# Reshaping a nanobody against a STAS domain protein

The target is a STAS domain-containing protein from Chloroflexota.

Target sequence: MTPLHEEHVALPETILGGRDATTREELLSRFRAMPANSLLVLDLETVQFMDYSWADEIIASLLKASRKAKAPRFVVVRQPSISVSESIEAAVSLHGLTCVKVDSEGKASVLGNLSPSLRQTYDMAVARGQISAQDLPDALSPSTKSNRLKELERRGLLYRVGEEVIDGGGRRFIYEPVR

Starting nanobody, numbered sequentially along the chain: QVQLQESGGGLVAAGGSLRLSCAASGNTDKILATGWYRQAPGKERELVASIYANDFTIYADSVKGRFTISRDNAKNTVYLAMASLKPEDTAVYYCAASVIDLDIDGILDGRGFQYWGQGTQVTVSS

Here is the predicted structure of the unmutated complex.
Amino acid sequence: MTPLHEEHVALPETILGGRDATTREELLSRFRAMPANSLLVLDLETVQFMDYSWADEIIASLLKASRKAKAPRFVVVRQPSISVSESIEAAVSLHGLTCVKVDSEGKASVLGNLSPSLRQTYDMAVARGQISAQDLPDALSPSTKSNRLKELERRGLLYRVGEEVIDGGGRRFIYEPVR
Amino acid sequence: QVQLQESGGGLVAAGGSLRLSCAASGNTDKILATGWYRQAPGKERELVASIYANDFTIYADSVKGRFTISRDNAKNTVYLAMASLKPEDTAVYYCAASVIDLDIDGILDGRGFQYWGQGTQVTVSS
């Protein structure tokens, strides 16, 4: 099991769209150059204002780059204010994207549109630290359990940390939450 | 705006093969998912296969093992290779593209796609 390689970025107190194309280009270039299993952490603790246009230009663009990447690379935001969280949620929702937020107490949650069942599964992974199909309710078919975990992985909300061989020669993948 | 043009349809004998092409033009860098759907006369449109920008794929159960979806980014084209064709594969095949990151329900529903081609007829004779 290998922890994600973290790269931290701090941002200025006031962030407005269209004022710093260099920041967008630098962050995207930096993100694309990161090795597989890397996490770009946007430290938003000191950010007092972030307009919707910046959230769309930067955060949504980083998440799109994450979704397009063939190697797993992830993005989280840490300690956004309520108003900054609302800007991020509005921006990512228009694109169908989801973004992990980590609050000041270290609690991870998801901004954006995510079905109740997928959100519950992500929250279970956060609470447990790891998750596999074995942890999901027995009433669900094996394919439903696997598909929920794969969708969370595809969205960049879980990452694969291992696998185990099960009876009959199949494999069960083990995930950790992106946080 | 994104425009989609299907090609490669036609008449083929059962057991035969075809390859459909979906060429995209316009703002193609914004596409996050491309899908193939089909509609037989008197039936609802149904998913055949979909591919995300990172090459993650989804297949309908009825075509798994027989059909393959792939993408050529240099040509902005998504392909559907169809093998072991059966008469029940007869349908108009539509290409669709999304600039929204659709989950599996949005892919299965098909209603989440913003851009559609005109369709190409595939007819499989017995």
């Amino acid at each position: 099991m290998t922890p994600l390689h973290e790269e931290h970025v701090a941002l200025p107190e006031t962030i407005l769209g269209g004022r710093d194309a260099t920041t967008r280009e630098e962050l995207l270039s930096r993100f694309r150059a990161m090795p597989a299993n890397s996490l770009l952490v946007l430290d938003l603790e000191t950010v007092q204002f972030m307009d919707y246009s910046w959230a769309d230009e930067i955060i949504a663009s980083l998440l799109k780059a994450s979704r397009k990447a063939k190697a797993p690379r992830f993005v989280v935001v840490r300690q956004p204010s309520i108003s900054v969280s609302e800007s991020i949620e509005a921006a990512v929702s228009l694109h169908g994207l989801t973004c992990v937020k980590v609050d000041s107490e270290g609690k991870a949650s998801v901004l954006g549109n995510l079905s109740p069942s997928l959100r519950q599964t992500y929250d279970m992974a956060v609470a447990r630290g790891q998750i596999s199909a074995q942890d999901l309710p027995d009433a669900l078919s094996p394919s439903t359990k696997s598909n929920r975990l794969k969708e969370l992985e595809r969205r960049g909300l879980l990452y694969r940390v291992g696998e185990e061989v099960i009876d009959g020669g199949g494999r069960r993948f083990i995930y950790e939450p992106v946080r | 705006q994104v425009q989609l043009q299907e090609s490669g349809g036609g008449l083929v004998a059962a057991g035969g093969s075809l390859r459909l092409s979906c060429a995209a033009s316009g703002n193609t860098d914004k596409i996050l998912a491309t899908g193939w759907y089909r509609q037989a006369p008197g039936k609802e449109r149904e998913l055949v296969a979909s591919i995300y920008a990172n090459d993650f794929t989804i297949y309908a159960d009825s075509v798994k093992g027989r059909f393959t979806i792939s993408r050529d980014n240099a040509k902005n084209t998504v392909y559907l290779a169809m093998a072991s064709l059966k008469p029940e594969d007869t349908a108009v095949y539509y290409c669709a593209a999304s600039v929204i990151d659709l989950d599996i329900d949005g892919i299965l529903d098909g209603r989440g796609f913003q851009y559609w081609g005109q369709g190409t007829q595939v007819t499989v004779s017995s």

All structures and effects described here are a structural model's predictions, plausible but untested by experiment.

## 1. Could D29→N with N54→P give the binder a tighter hold?

No, the predicted hold is far looser than that of the starting nanobody, which remains the reference. There, D29 in CDR1 hydrogen-bonds through its backbone to the target's K68, and N54 in CDR2 rests against that lysine. The variant cannot be placed reliably. Lost negative charge or proline's rigid backbone could be responsible.

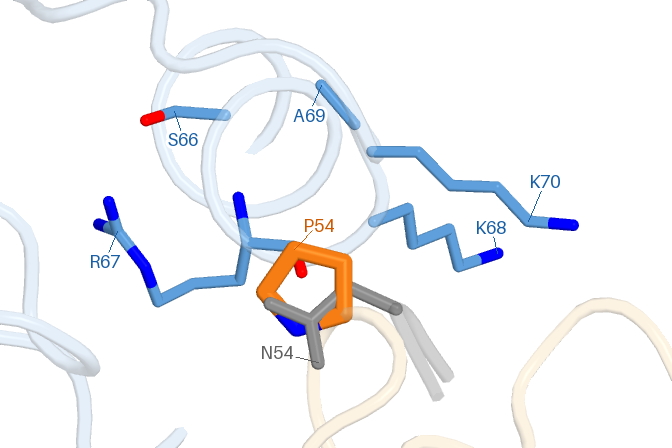
N54→P overlaid on the reference pose near target R67, K68 and A69, with the old side chain gray, the new one orange and target residues blue. Throughout, dashed lines are the polar contacts of just the one model drawn; a bond that most other predictions lack is treated as absent in the text.

## 2. Are D55→E and L102→K tolerated without loss of affinity?

No, predicted affinity drops sharply. D55 in CDR2 forms a salt bridge with target K70, while the backbone of L102 in CDR3 hydrogen-bonds to target R154. The variant's position is uncertain. Glutamate may overreach the bridge, or lysine may be repelled by the target's arginines.

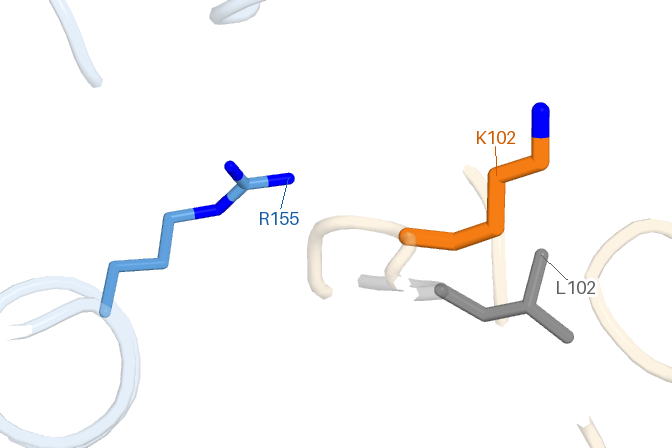
L102→K beside target R155.

## 3. Do N54→R and D55→A enhance affinity, reduce it or leave it alone?

They greatly reduce it in the model, and no dependable pose emerges. Arginine brings positive charge toward target K68, while alanine cannot form the bridge to K70. Both plausibly make CDR2 a poorer match for this basic patch.

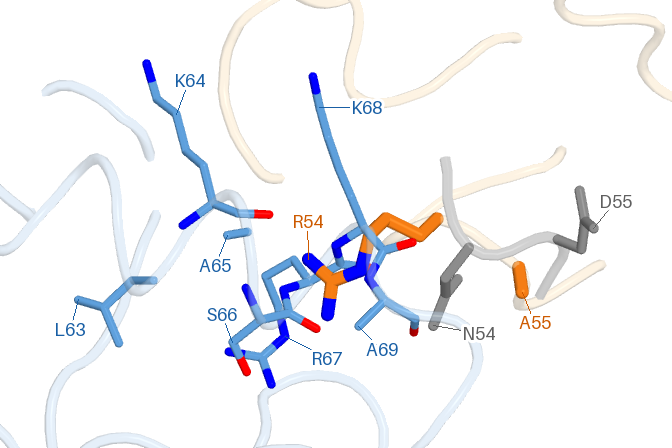
N54→R and D55→A overlaid on the reference pose near target R67 and K68.

## 4. Might I31→E with D103→K tighten the grip?

No, the modelled grip is much weaker. I31 in CDR1 only grazes target K68, and D103 in CDR3 brushes target E151, R154 and R155. Such light contacts do not readily explain why the variant finds no settled position, though reversing a charge beside arginines may contribute.

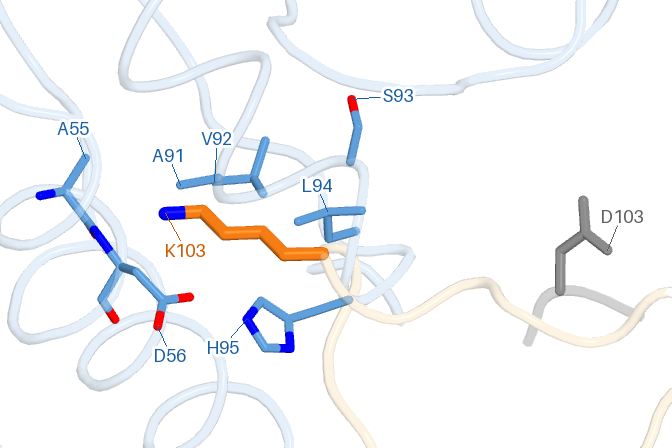
D103→K overlaid on the reference pose, with target S93, L94 and H95.

## 5. Can the binder take V99→N and D101→E without losing affinity?

No, the predicted loss is large. Within CDR3, V99 only skims target H95, but D101 is deeply involved: it lies against target R67, G96 and L97, shares a backbone-to-backbone hydrogen bond with H95 and forms a salt bridge with R154. The variant has no trustworthy pose. Glutamate may be too long for this snug site, although asparagine could share the blame.

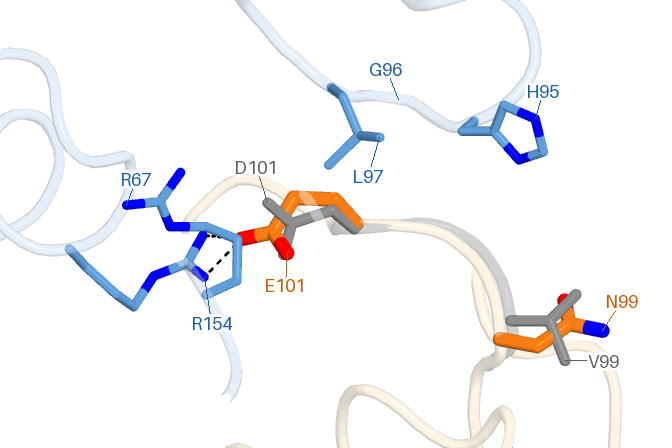
D101→E and V99→N with target R67, H95 and R154.

## 6. Is the A53→G, G110→A variant stronger, weaker or neutral?

It is predicted to be far weaker, with its placement unresolved. A53 in CDR2 sits against target K68, whereas G110 in CDR3 makes no lasting contact. Glycine removes a packing methyl group and may loosen CDR2, while alanine could restrict CDR3's shape.

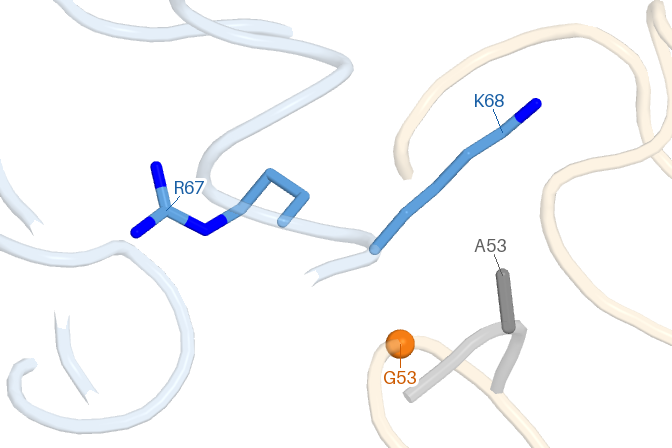
A53→G overlaid on the reference pose beside target R67 and K68.

## 7. Could Y52→I with D103→K secure a firmer hold?

No, the computed hold is far looser, and the model cannot settle on a pose. Y52 in CDR2 lies against target R154, and isoleucine lacks the flat ring that suits arginine. D103→K again puts positive charge near that residue, so either substitution could be costly.

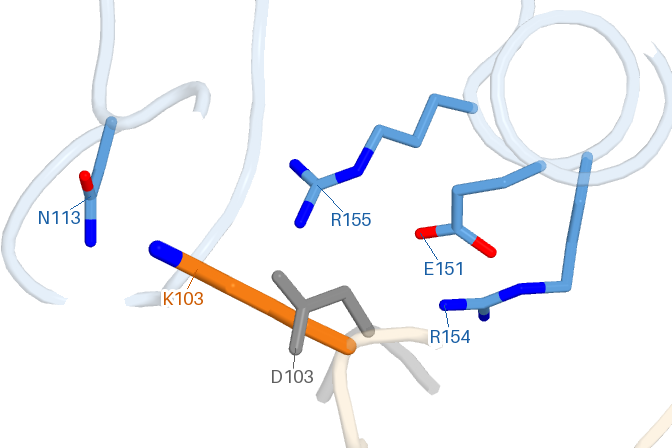
D103→K with target E151, R154 and R155.

## 8. Does affinity survive L32→V and I100→F?

No, it is expected to fall steeply. L32 in CDR1 leans on target K68, and I100 in CDR3 on target H95. With no credible pose for the variant, we can only infer a poorer fit: valine may fall short, or phenylalanine may crowd its neighbors.

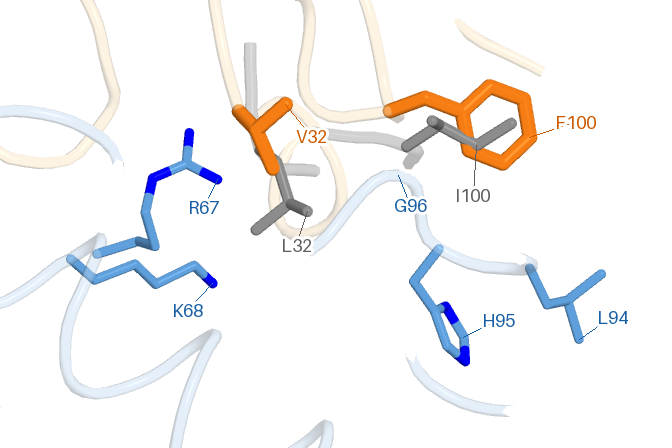
I100→F and L32→V near target K68 and H95.

## 9. Do V99→S and I100→A raise affinity, lower it or make no difference?

They lower predicted affinity. Both trim hydrophobic side chains near target H95, which V99 touches lightly and I100 more fully. The new arrangement is uncertain, but less nonpolar surface against the histidine is a reasonable explanation.

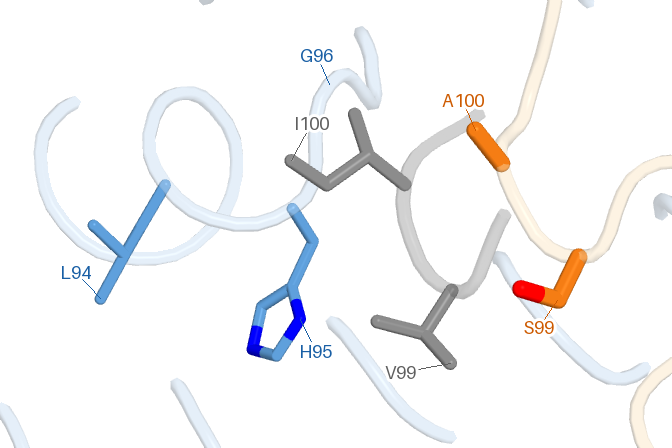
I100→A and V99→S near target L94, H95 and G96.

## 10. Would T57→A with I100→R make the binder hold tighter?

No, the predicted hold is looser. Position 57 in CDR2 has no consistent target contact before or after. R100 keeps isoleucine's packing against target H95 and adds a hydrogen bond to the backbone of target L94, while the binder's Y52 gains one to R154. These contacts do not explain the loss, a reminder that extra hydrogen bonds need not make a better design.

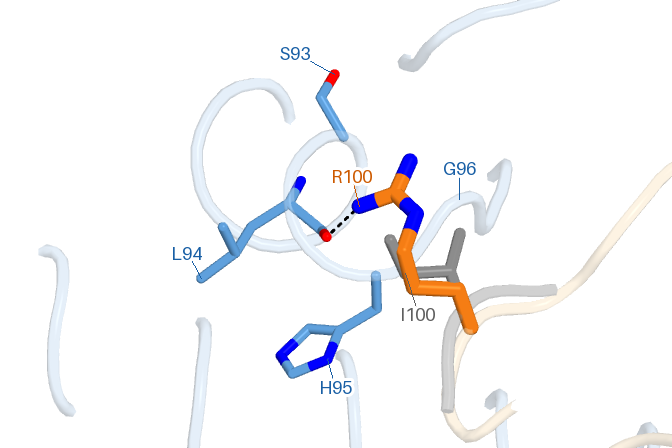
I100→R beside target L94 and H95.

## 11. Are L32→Y and N54→S accepted at no cost to affinity?

No, the computed cost is large, and the variant lacks a convincing pose. Both original residues nestle against target K68. A bulkier tyrosine on one side and a smaller serine on the other may spoil the fit around the lysine.

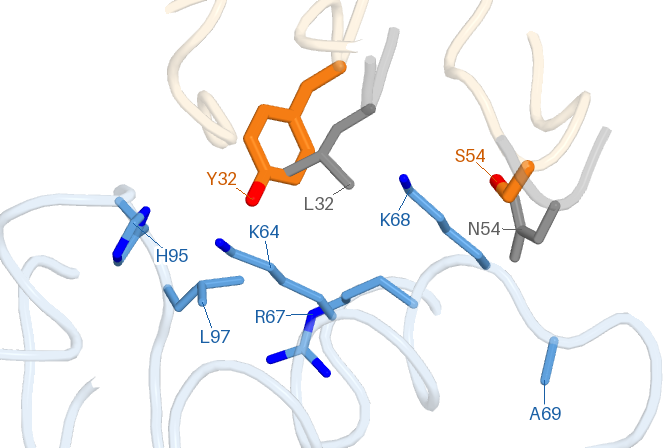
L32→Y and N54→S near target R67, K68 and A69.

## 12. Does A53→E with L102→Y help binding, hurt it or do neither?

It hurts predicted binding badly, leaving the binder's position in doubt. Glutamate might complement target K68 in charge, but it needs much more room than A53. Tyrosine likewise adds bulk where L102's backbone bonds to target R154. Crowding at either site is possible.

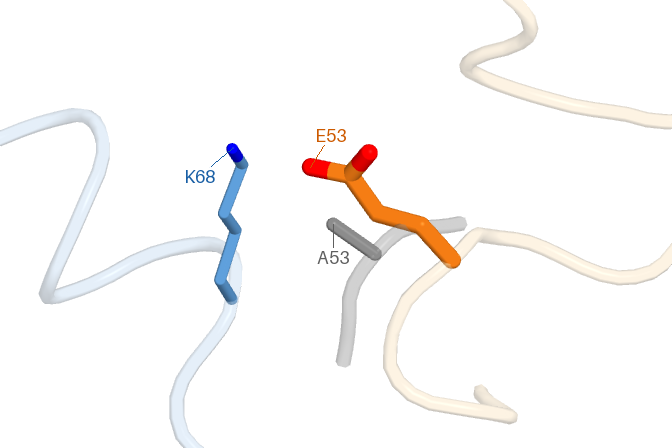
A53→E beside target K68.

## 13. Could Y52→Q with V99→S strengthen the hold?

No, the modelled hold weakens, with no clear pose. Glutamine can hydrogen-bond but offers no ring to lay against target R154, and serine makes the light contact with target H95 more polar. Either loss of nonpolar surface could matter.

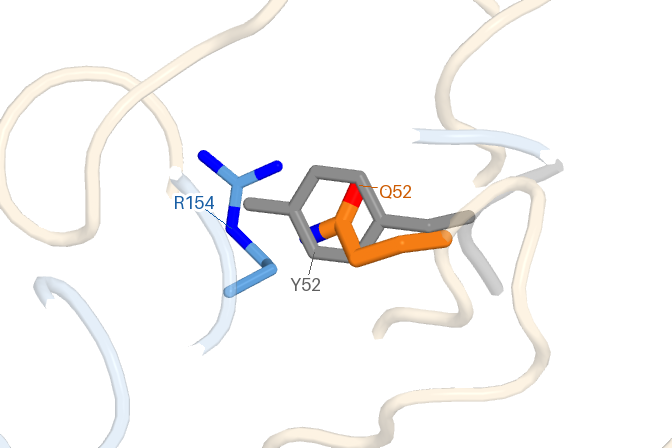
Y52→Q beside target R154.

## 14. Are L102→V and I104→R tolerated without loss of affinity?

Yes, and predicted affinity even improves, making this variant the reference. V102 preserves the backbone hydrogen bond to target R154 with a smaller side chain. Further along CDR3, I104 only brushed target E151, whereas R104 lies against target N147. Arginine's reach and polar tip may suit this helix, though the pairing prevents crediting either substitution alone.

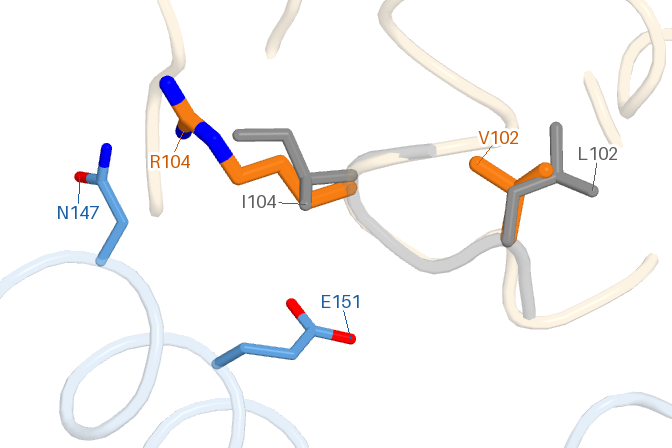
I104→R and L102→V with target N147 and E151.

## 15. Is the I100→P, R104→Y variant stronger, weaker or neutral?

It is predicted to be far weaker than the new reference, which stands. The variant cannot be positioned with confidence. Proline replaces the side chain against target H95 and may distort the backbone beside the binder's D101, while tyrosine may not reproduce arginine's contact with target N147.

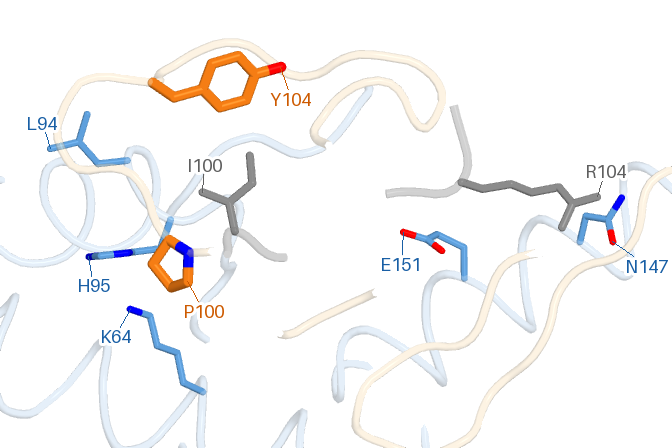
R104→Y and I100→P overlaid on the reference pose near target H95, N147 and E151.

## 16. Might D29→Q with L32→E give a tighter grip?

No, the expected grip is much looser, and the pose is unreliable. Near target K68, glutamine removes the charge at the backbone-bonding position 29, while glutamate replaces leucine's hydrophobic contact. That contact may call for nonpolar surface more than an opposite charge.

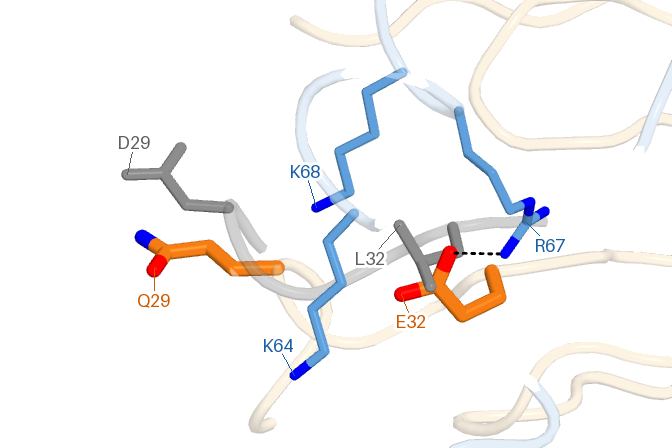
L32→E and D29→Q near target K64, R67 and K68.

## 17. Can the binder take D29→E and F56→L without losing affinity?

Yes, predicted affinity rises, and both substitutions enter the reference. E29 retains the negative charge and the backbone hydrogen bond to target K68. In CDR2, F56 lay against target K150 and R154, while L56 keeps only the R154 contact. An aromatic ring seems unnecessary here, but the contacts neither explain the gain nor show which substitution supplies it.

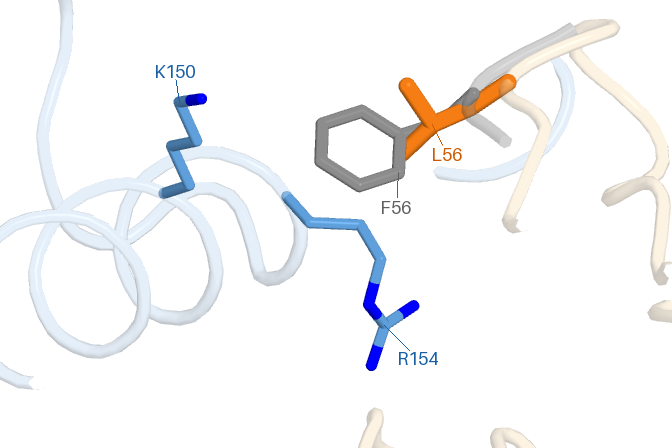
F56→L with target K150 and R154.

## What does this target want from a binder?

The best design overall carries D29→E, F56→L, L102→V and I104→R. Its predicted binding is far better than the starting nanobody's, with moderate confidence in the modelled interface.

Final nanobody: QVQLQESGGGLVAAGGSLRLSCAASGNTEKILATGWYRQAPGKERELVASIYANDLTIYADSVKGRFTISRDNAKNTVYLAMASLKPEDTAVYYCAASVIDVDRDGILDGRGFQYWGQGTQVTVSS

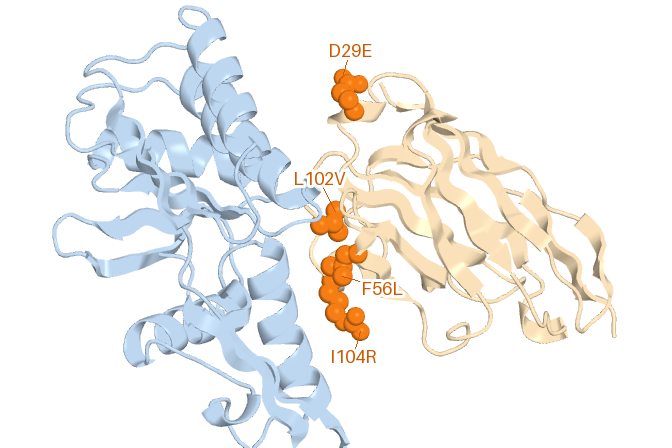
The whole final complex, with the target pale blue, the binder pale orange and side chains changed from the start as orange spheres.

Because substitutions came in pairs, preferences at single positions are inferences. Around target K68, the predictions favor an acidic residue at binder position 29, a close fit from L32, A53 and N54, and D55 to bridge to target K70.

Around target R154, they favor Y52 for packing and hydrogen bonding, leucine at 56 and a compact hydrophobic residue at 102, whose backbone makes the bond. The short, acidic D101 links this arginine to the target's H95–L97 stretch, with hydrophobic I100 against H95 and V99 nearby. R104 extends the interface to target N147. D103 remains close to the like-charged target E151, yet both variants with lysine there fare far worse.

The predictions discourage proline at 54 or 100, added bulk at 32, 53 or 101, and positive charge at 54, 100, 102 or 103. They favor keeping the salt bridges and close packing intact, with conservative changes around them and a long, polar side chain at 104.